The target was a BFD-like [2Fe-2S]-binding domain-containing protein from Myxococcia, possibly a single domain of it.

Target sequence: MGDPVVDAALEQASNELGLETWYRDCVRPLIRSGPAGYPGCCGGGCEPCNQILVQVAERVLEILGRDRVDEPAE

The binder was an antibody Fv with heavy (HC) and light (LC) chains, each numbered sequentially rather than by an antibody convention.

Starting sequences: VH: EVKLVESGGGLVQPGGSLRLSCATSGFYFDELHMAWVRQPPGKALEWLAFIRDEADGGTTDYSASVKGRFTISRDNSQSILYLQMNTLRAEDSATYYCARVRRSTRDTYYWGQGTLVTVSA VL: QVLMTQTPLSLPVSLGDQASISCRSSQSLLDSNGNNRLEWYLQKPGQSPKLLIYKASNRASGVPDRFSGSGSGTDFTLKISRVEAEDLGVYYCFQSLQSIGTFGGGTKLEIK

Predicted starting complex, target first:
């Protein structure tokens, strides 16, 4: 299934940011791709909101210590 | 949950040696830079040693105060960071922290609780 | 070696006051991307240091918005808008421009 390290970080980030359990798998592609794969704003009507998915993905990356949107590669 | 736990501190005579360990969990250890930071009792923090992640070849840097006497190393298979301290001096007495270092910005959100090293005759 | 000078060394306050701590570096902390590689840490008695601010002005996760960092180049300031009891401890600035960074000497925030 998923990597236990990622699963724990995703659970923590989802709880902090209020993402329901059933949407967690929508975040996993963003964790794998990083910023290059982030979806654009959907205009505020989508469920779940793309901005929330990106926020959760970025929090997961922070927990894991991986690069975020505002951190250039060395 | 990210955890960093130092061990191996204790009382040692000047000129002696000691090896500190930092056991880690909750992240992919080989993807992160790591550091040792110390704090003598009642004094400021001092950044001592830095070891890069596997992608950057695990290369190391040291402060002038410990270069040649201390060696930072990592065991990526066990997710353990080490500090080998040789030729210990009284001024090396401090609490030693391991820290997980963010790859690009080099700031440190995650610290261990520290292990005390006392160098005394 | 980059030298970091913090002032004041001791800052007695009443709860609810504003507090301001200065940090000056011996050379510019701007990196090639235009980011100031300056952090602020708080160390409470008996605890490990806690990251408050990175890149001079960005609050770390979980840090209240009463903490704000400002400055650029060589001159940086940490402000606390309304000091609470949990804010007491020693504050350190730190340059992360080099792989072996440098802490300032610390500022003790304490109750009058």
């Amino acid at each position: 299934m998923g990597d236990p390290v990622v699963d724990a970080a995703l659970e923590q980030a989802s709880n902090e940011l209020g993402l329901e359990t059933w949407y967690r798998d929508c975040v996993r592609p963003l964790i794998r791709s990083g910023p290059a794969g982030y979806p654009g704003c959907c205009g505020g009507g989508c469920e779940p909101c793309n901005q929330i998915l990106v926020q959760v993905a970025e929090r997961v990356l922070e927990i894991l210590g991986r690069d975020r949107v505002d951190e250039p590669a060395e | 949950e990210v955890k960093l736990v130092e061990s191996g501190g204790g009382l040692v005579q000047p000129g002696g040696s000691l090896r500190l360990s930092c056991a880690t969990s909750g992240f992919y250890f080989d993807e992160l830079h790591m550091a040792w930071v110390r704090q003598p009792p009642g004094k400021a923090l001092e950044w001592l040693a830095f070891i890069r992640d596997e992608a950057d070849g695990g290369t190391t840097d040291y402060s002038a105060s410990v270069k040649g006497r201390f060696t930072i190393s990592r065991d990526n298979s066990q997710s353990i960071l080490y500090l080998q301290m040789n030729t210990l001096r009284a001024e090396d007495s401090a609490t030693y922290y391991c820290a997980r270092v963010r790859r690009s910005t080099r700031d440190t959100y995650y610290w261990g609780q520290g292990t005390l090293v006392t160098v005394s005759a | 070696q980059v030298l970091m000078t913090q002032t004041p060394l001791s800052l007695p306050v009443s709860l609810g006051d504003q507090a301001s701590i200065s940090c000056r570096s011996s050379q510019s902390l701007l990196d090639s991307n235009g980011n100031n590689r300056l952090e602020w840490y708080l160390q409470k008695p008996g605890q490990s240091p806690k990251l408050l601010i990175y890149k001079a002005s960005n609050r770390a996760s979980g840090v209240p918005d009463r903490f704000s960092g400002s400055g650029s180049g060589t001159d940086f300031t940490l402000k606390i808008s309304r000091v609470e009891a949990e804010d007491l401890g020693v504050y350190y600035c730190f340059q992360s421009l080099q792989s072996i960074g440098t802490f300032g000497g610390g500022t003790k925030l304490e109750i009058k």

The site on the target combined helical residues, including Val5, Leu17, Arg59 and Glu62 to Leu64, with Asp3 and a highly charged loop running from Gly65 to Glu71. All structures and effects on binding described here are a prediction model's plausible estimates, and none was measured.

Each mutant was made from the best design so far, the incumbent, and compared with it. The first incumbent, the starting Fv, could not be placed reliably on the target.

## HC Glu31Trp

HC Glu31, in CDR-H1, had no assignable contacts. When tryptophan was introduced there, predicted binding declined. The mutant also lacked a reliable placement, so no contact explained the cost of trading a charge for a large ring.

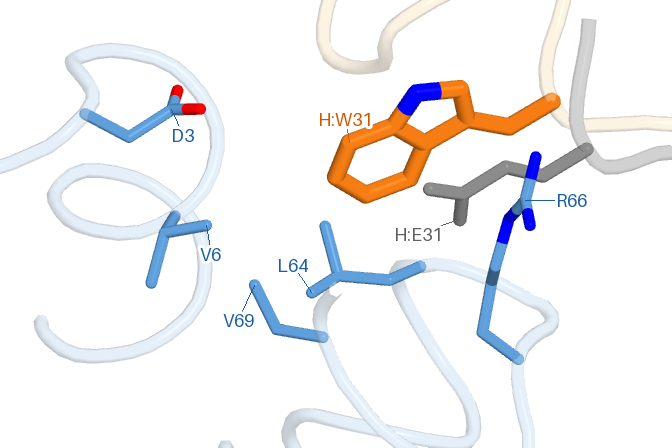
HC Glu31Trp, with the old side chain in gray, the new one in orange, and target Asp3, Val6, Leu64, Arg66 and Val69 in blue. Dashes in these pictures mark polar contacts in a single prediction; the text goes by what most predictions agree on, which may be fewer bonds.

## HC Arg102Asn

In CDR-H3, HC Arg102, likewise without defined partners, became a shorter, neutral asparagine. Modelled binding held about steady, and the incumbent stayed. The complex remained too uncertain to interpret.

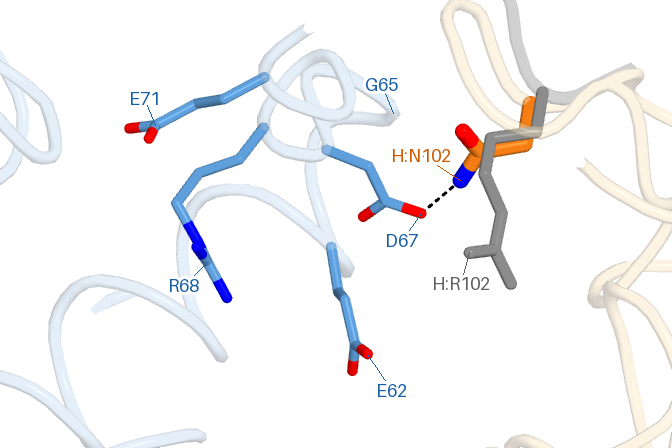
HC Arg102Asn with target Glu62, Gly65, Asp67, Arg68 and Glu71.

## LC Ser61Trp

LC Ser61, a small CDR-L2 residue with no established contacts, was replaced by tryptophan. All told, this mutant was predicted to bind more strongly, and it became the incumbent. The Fv now had a defined position, with the indole against target Leu17 and Arg59. A broad ring can cover both a leucine and the aliphatic stem of an arginine, and it probably provided an anchor.

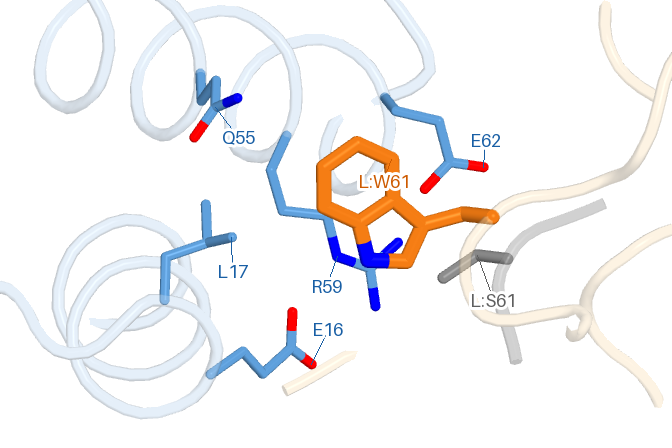
LC Ser61Trp with target Glu16, Leu17, Gln55, Arg59 and Glu62.

## HC Arg100Lys

HC Arg100 of CDR-H3 hydrogen-bonded to the backbone of target Glu62 and Ile63. With lysine there, the computed grip was far worse, and the Fv lost its defined position. Since the charge was conserved, the likely requirement was arginine's reach and its guanidinium group, which can donate hydrogen bonds to neighboring carbonyls at a helix end.

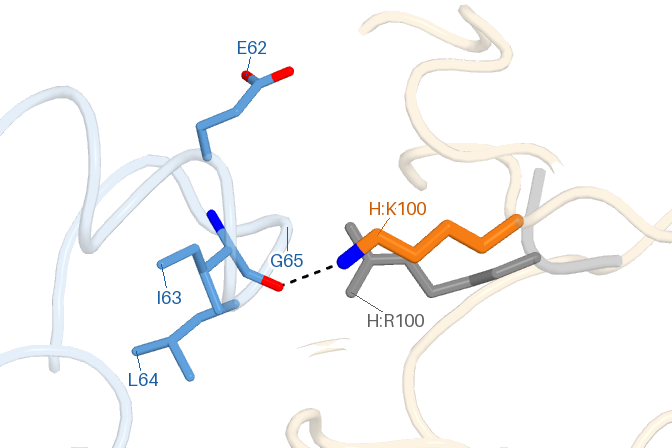
HC Arg100Lys with target Glu62, Ile63, Leu64 and Gly65.

## HC Tyr28Asp

HC Tyr28, in CDR-H1, hydrogen-bonded to target Asp3 and lay against Val5, Leu64 and Arg66. After substitution by aspartate, the binder showed a large loss in predicted affinity. No dependable complex emerged. Aspartate presumably could not cover the nonpolar patch, and target Asp3 may have repelled it.

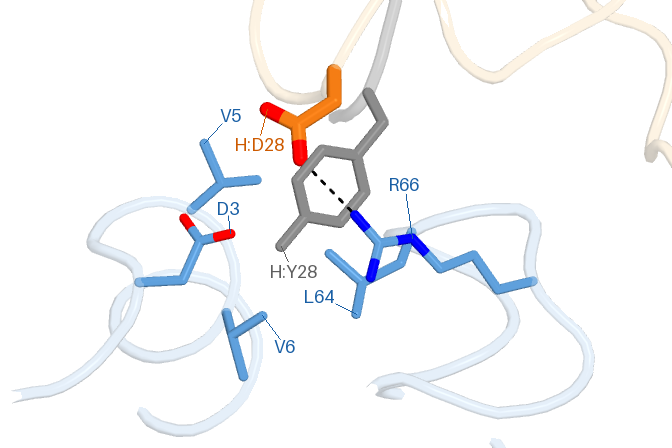
HC Tyr28Asp with target Asp3, Val5, Val6, Leu64 and Arg66.

## HC Glu31Tyr

In the incumbent, HC Glu31 formed a salt bridge with target Arg66. When tyrosine was introduced, modelled binding declined sharply, and the Fv's placement became uncertain. A neutral ring was apparently a poor replacement for a complementary charge.

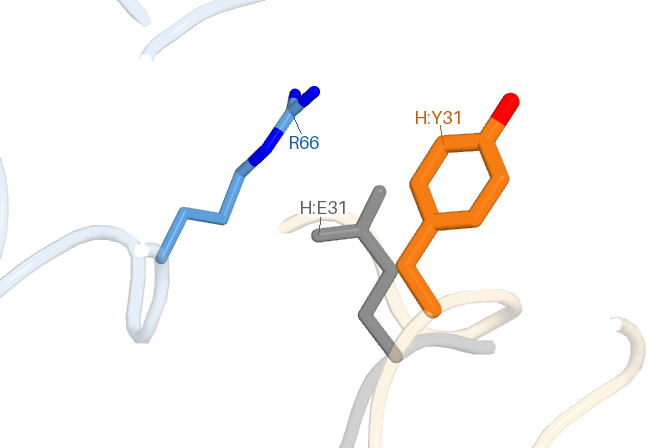
HC Glu31Tyr with target Arg66.

## HC Arg100Gln

Glutamine was next tried in place of HC Arg100, the partner of the target backbone at Glu62 and Ile63. Predicted binding deteriorated greatly, leaving no trustworthy arrangement. Glutamine can donate hydrogen bonds but is shorter and uncharged. Together with the lysine mutant, it suggested a need for arginine itself.

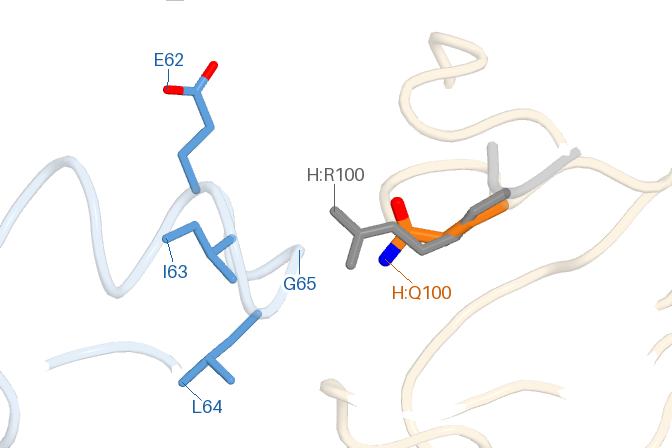
HC Arg100Gln with target Glu62, Ile63, Leu64 and Gly65.

## HC Gly58Ser

HC Gly58, in CDR-H2, made no persistent contact with the target. The serine mutant was computed to bind more strongly and was carried forward. Serine made no lasting contact either, although HC Ser104 gained a hydrogen bond to the backbone of target Asp67. Replacing a flexible glycine may have steadied the binding loops, but the contacts offered no direct explanation.

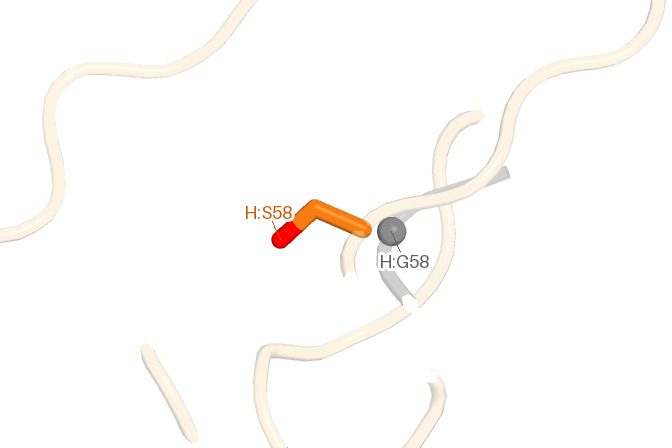
HC Gly58Ser, with no target residue near enough to be drawn.

## LC Trp61Ser

LC Trp61, now resting against target Glu16 and Arg59, was returned to serine. With this substitution, the predicted grip was far worse, and the Fv no longer settled in a credible position. The reversal supported the idea that the indole was an anchor, needed even with HC Ser58 present.

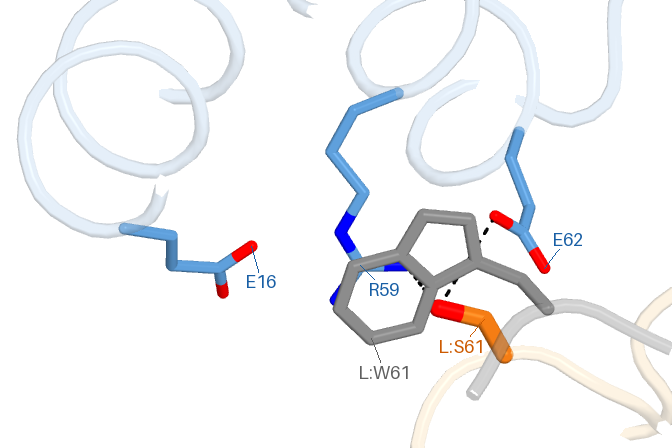
LC Trp61Ser with target Glu16, Arg59 and Glu62.

## HC Phe27Tyr

HC Phe27 of CDR-H1 lay against target Leu64. After its replacement by tyrosine, expected affinity fell steeply, and the binding geometry became unclear. Only a hydroxyl had been added, so the ring may have occupied a snug, nonpolar space with no room or partner for that group.

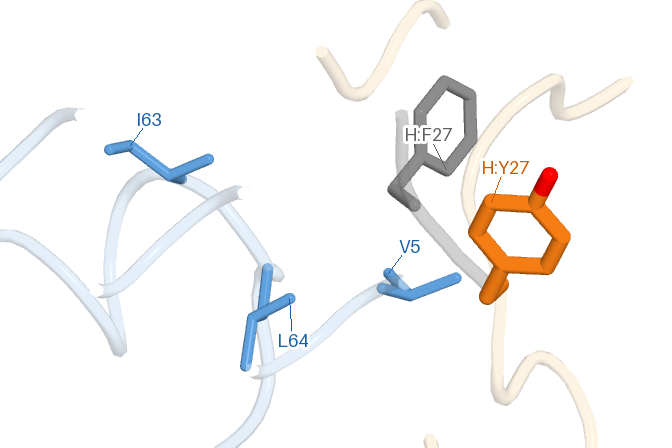
HC Phe27Tyr with target Val5, Ile63 and Leu64.

## HC Tyr109Asn

HC Tyr109, in CDR-H3, only grazed target Glu62. When asparagine was introduced, predicted binding improved, giving a new incumbent. The amide hydrogen-bonded to Glu62, while LC Trp61 shifted from target Glu16 to Leu17. The shorter side chain probably placed a donor where the carboxylate could use it.

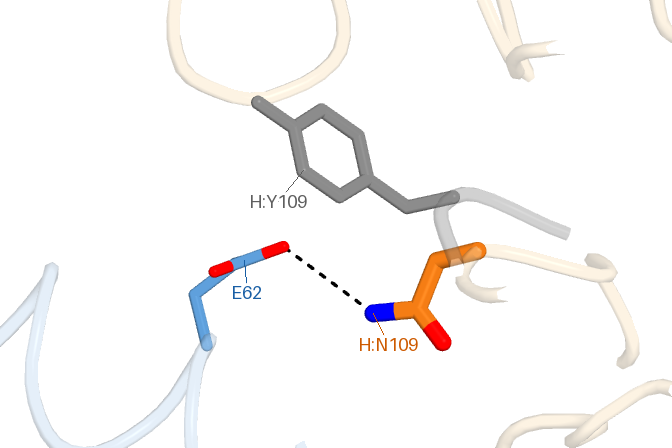
HC Tyr109Asn with target Glu62.

## HC Leu32Gln

HC Leu32, a CDR-H1 residue touching target Gly65, was changed to glutamine. Modelled binding improved over the incumbent, and the substitution was kept. Glutamine preserved the contact and added a hydrogen bond to the Gly65 backbone. Glycine leaves its main chain accessible, which likely favored a polar partner.

Elsewhere, HC Tyr28 gained a main-chain hydrogen bond with the backbone of target Leu64 but lost touch with Val6. HC Glu31 and HC Ser104 settled against target Arg66 and Glu71, respectively.

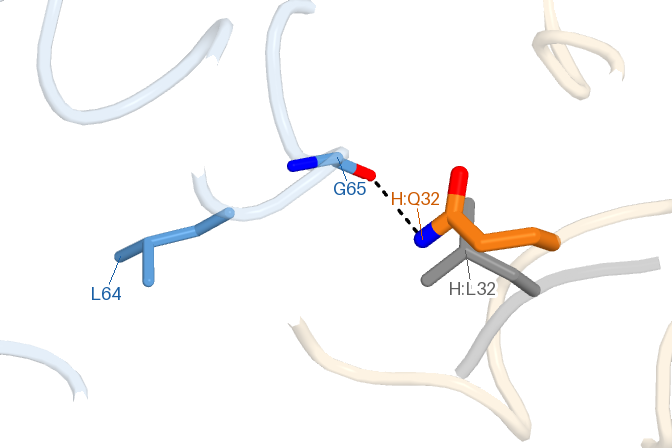
HC Leu32Gln with target Leu64 and Gly65.

## HC Glu31Trp in a new background

By now HC Glu31 lay along target Arg66 and formed salt bridges with it and Arg68. All told, the tryptophan mutant was predicted to bind far more weakly. The ring still touched Arg66, but the salt bridges vanished, as did the link from HC Arg102 to target Asp67 and that from HC Ser104 to target Glu71. As with tyrosine, aromatic bulk seemed unable to replace charge pairing.

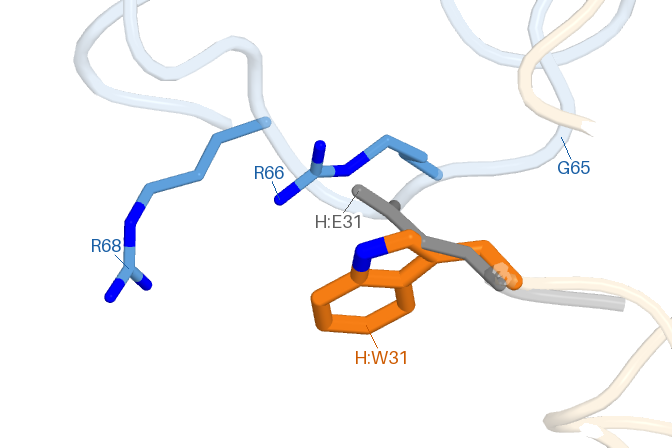
HC Glu31Trp with target Gly65, Arg66 and Arg68.

## HC Tyr28Phe

HC Tyr28 still hydrogen-bonded to target Asp3 and covered Val5, Leu64 and Arg66. With phenylalanine, the computed grip was about the same, and the incumbent was retained. The bond to Asp3 disappeared and the ring exchanged Val5 for Val6, but it kept its other contacts, and the backbone bond to Leu64 survived. The hydroxyl therefore appeared dispensable.

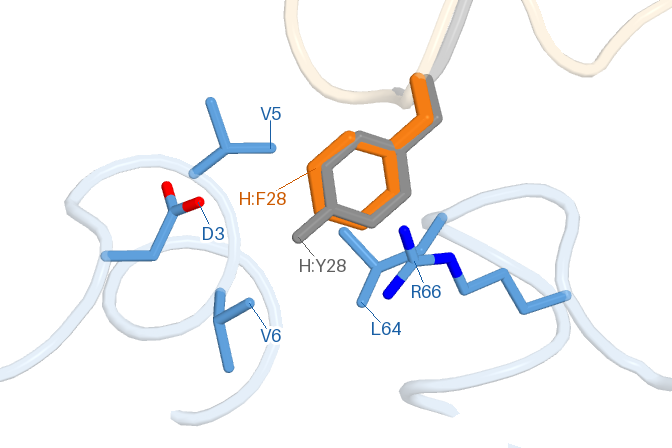
HC Tyr28Phe with target Asp3, Val5, Val6, Leu64 and Arg66.

## HC Arg102Thr

HC Arg102 formed a salt bridge with target Asp67 in this incumbent. After substitution by threonine, the binder showed a large loss in predicted affinity. Threonine found no consistent partner, and HC Tyr28 lost contact with target Val5. The missing salt bridge was the likely cause. Asparagine may have been tolerated earlier because the starting Fv had no settled interface to disrupt.

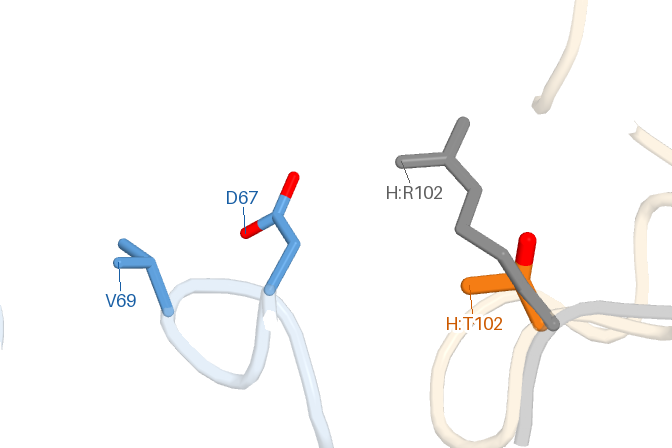
HC Arg102Thr with target Asp67 and Val69.

## HC Tyr28Thr

The side chain of HC Tyr28 spanned target Asp3, Val5, Leu64 and Arg66. When threonine took its place, modelled binding declined severely, and the Fv could not be positioned with confidence. Alongside the aspartate and phenylalanine mutants, this pointed to the aromatic ring as the important feature.

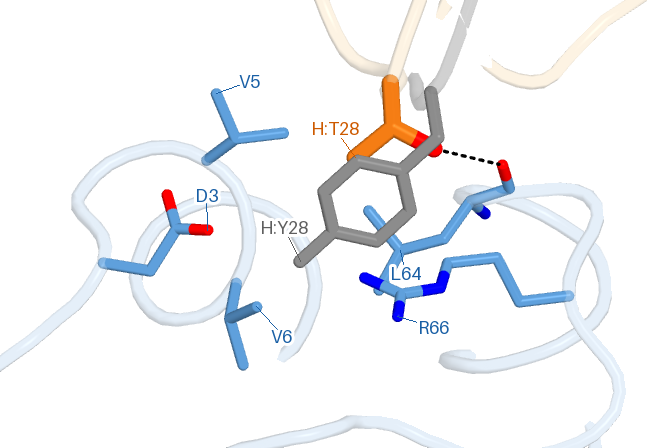
HC Tyr28Thr with target Asp3, Val5, Val6, Leu64 and Arg66.

## HC Arg102Gly

Changing HC Arg102 to glycine removed the side chain that paired with target Asp67. Predicted binding deteriorated greatly. Glycine merely brushed target Asp70. As with threonine, the lost ion pair was probably responsible, perhaps compounded by a more flexible CDR-H3.

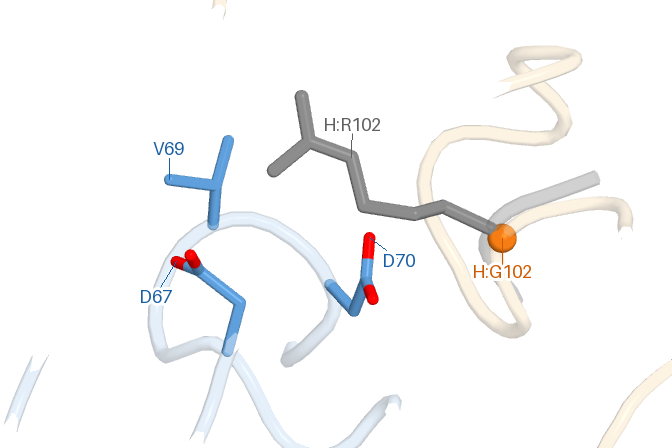
HC Arg102Gly with target Asp67, Val69 and Asp70.

## HC Thr105Leu

HC Thr105, in CDR-H3, sat against target Asp70. The leucine mutant was expected to bind more weakly. Leucine touched both target Asp70 and Glu71, while HC Tyr28 lost target Val5. The wider contact may have shielded carboxylates from water without offering hydrogen bonds in return.

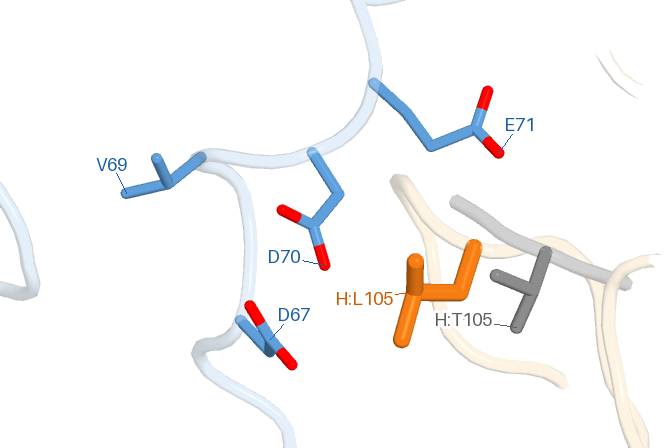
HC Thr105Leu with target Asp67, Val69, Asp70 and Glu71.

## The final design and the target's preferences

The best design was HC Leu32Gln + HC Gly58Ser + HC Tyr109Asn + LC Ser61Trp. It was predicted to bind far better than the starting Fv, although confidence in its modelled interface was only moderate.

Final sequences: VH: EVKLVESGGGLVQPGGSLRLSCATSGFYFDEQHMAWVRQPPGKALEWLAFIRDEADGSTTDYSASVKGRFTISRDNSQSILYLQMNTLRAEDSATYYCARVRRSTRDTNYWGQGTLVTVSA VL: QVLMTQTPLSLPVSLGDQASISCRSSQSLLDSNGNNRLEWYLQKPGQSPKLLIYKASNRAWGVPDRFSGSGSGTDFTLKISRVEAEDLGVYYCFQSLQSIGTFGGGTKLEIK

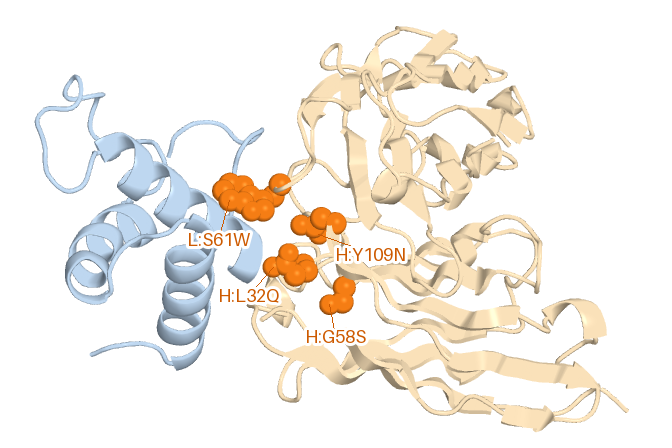
The final complex, with the target in pale blue, the binder in pale orange, and side chains that differ from the start as orange spheres.

The predictions favored aromatic side chains against the target's helices: tryptophan at LC 61 over Leu17 and Arg59, and phenylalanine at HC 27 with tyrosine or phenylalanine at HC 28 around Leu64. Where the target's helix gave way to its loop, they favored hydrogen-bonding groups: HC Arg100 for the backbone of Glu62 and Ile63, HC Gln32 for that of Gly65, and HC Asn109 for the Glu62 side chain. Along the loop they favored opposite charges, with HC Glu31 facing target Arg66 and Arg68, and HC Arg102 facing target Asp67. Serine was preferred to glycine at HC 58, apparently through an indirect effect.

The substitutions to avoid, according to the predictions, were small residues in place of the aromatic anchors, a hydroxyl on the HC 27 ring, neutral residues at the HC 31 and HC 102 salt bridges, and leucine at HC 105 beside the acidic end of the target's loop. At HC 100, even the conservative exchange of arginine for lysine was strongly disfavored.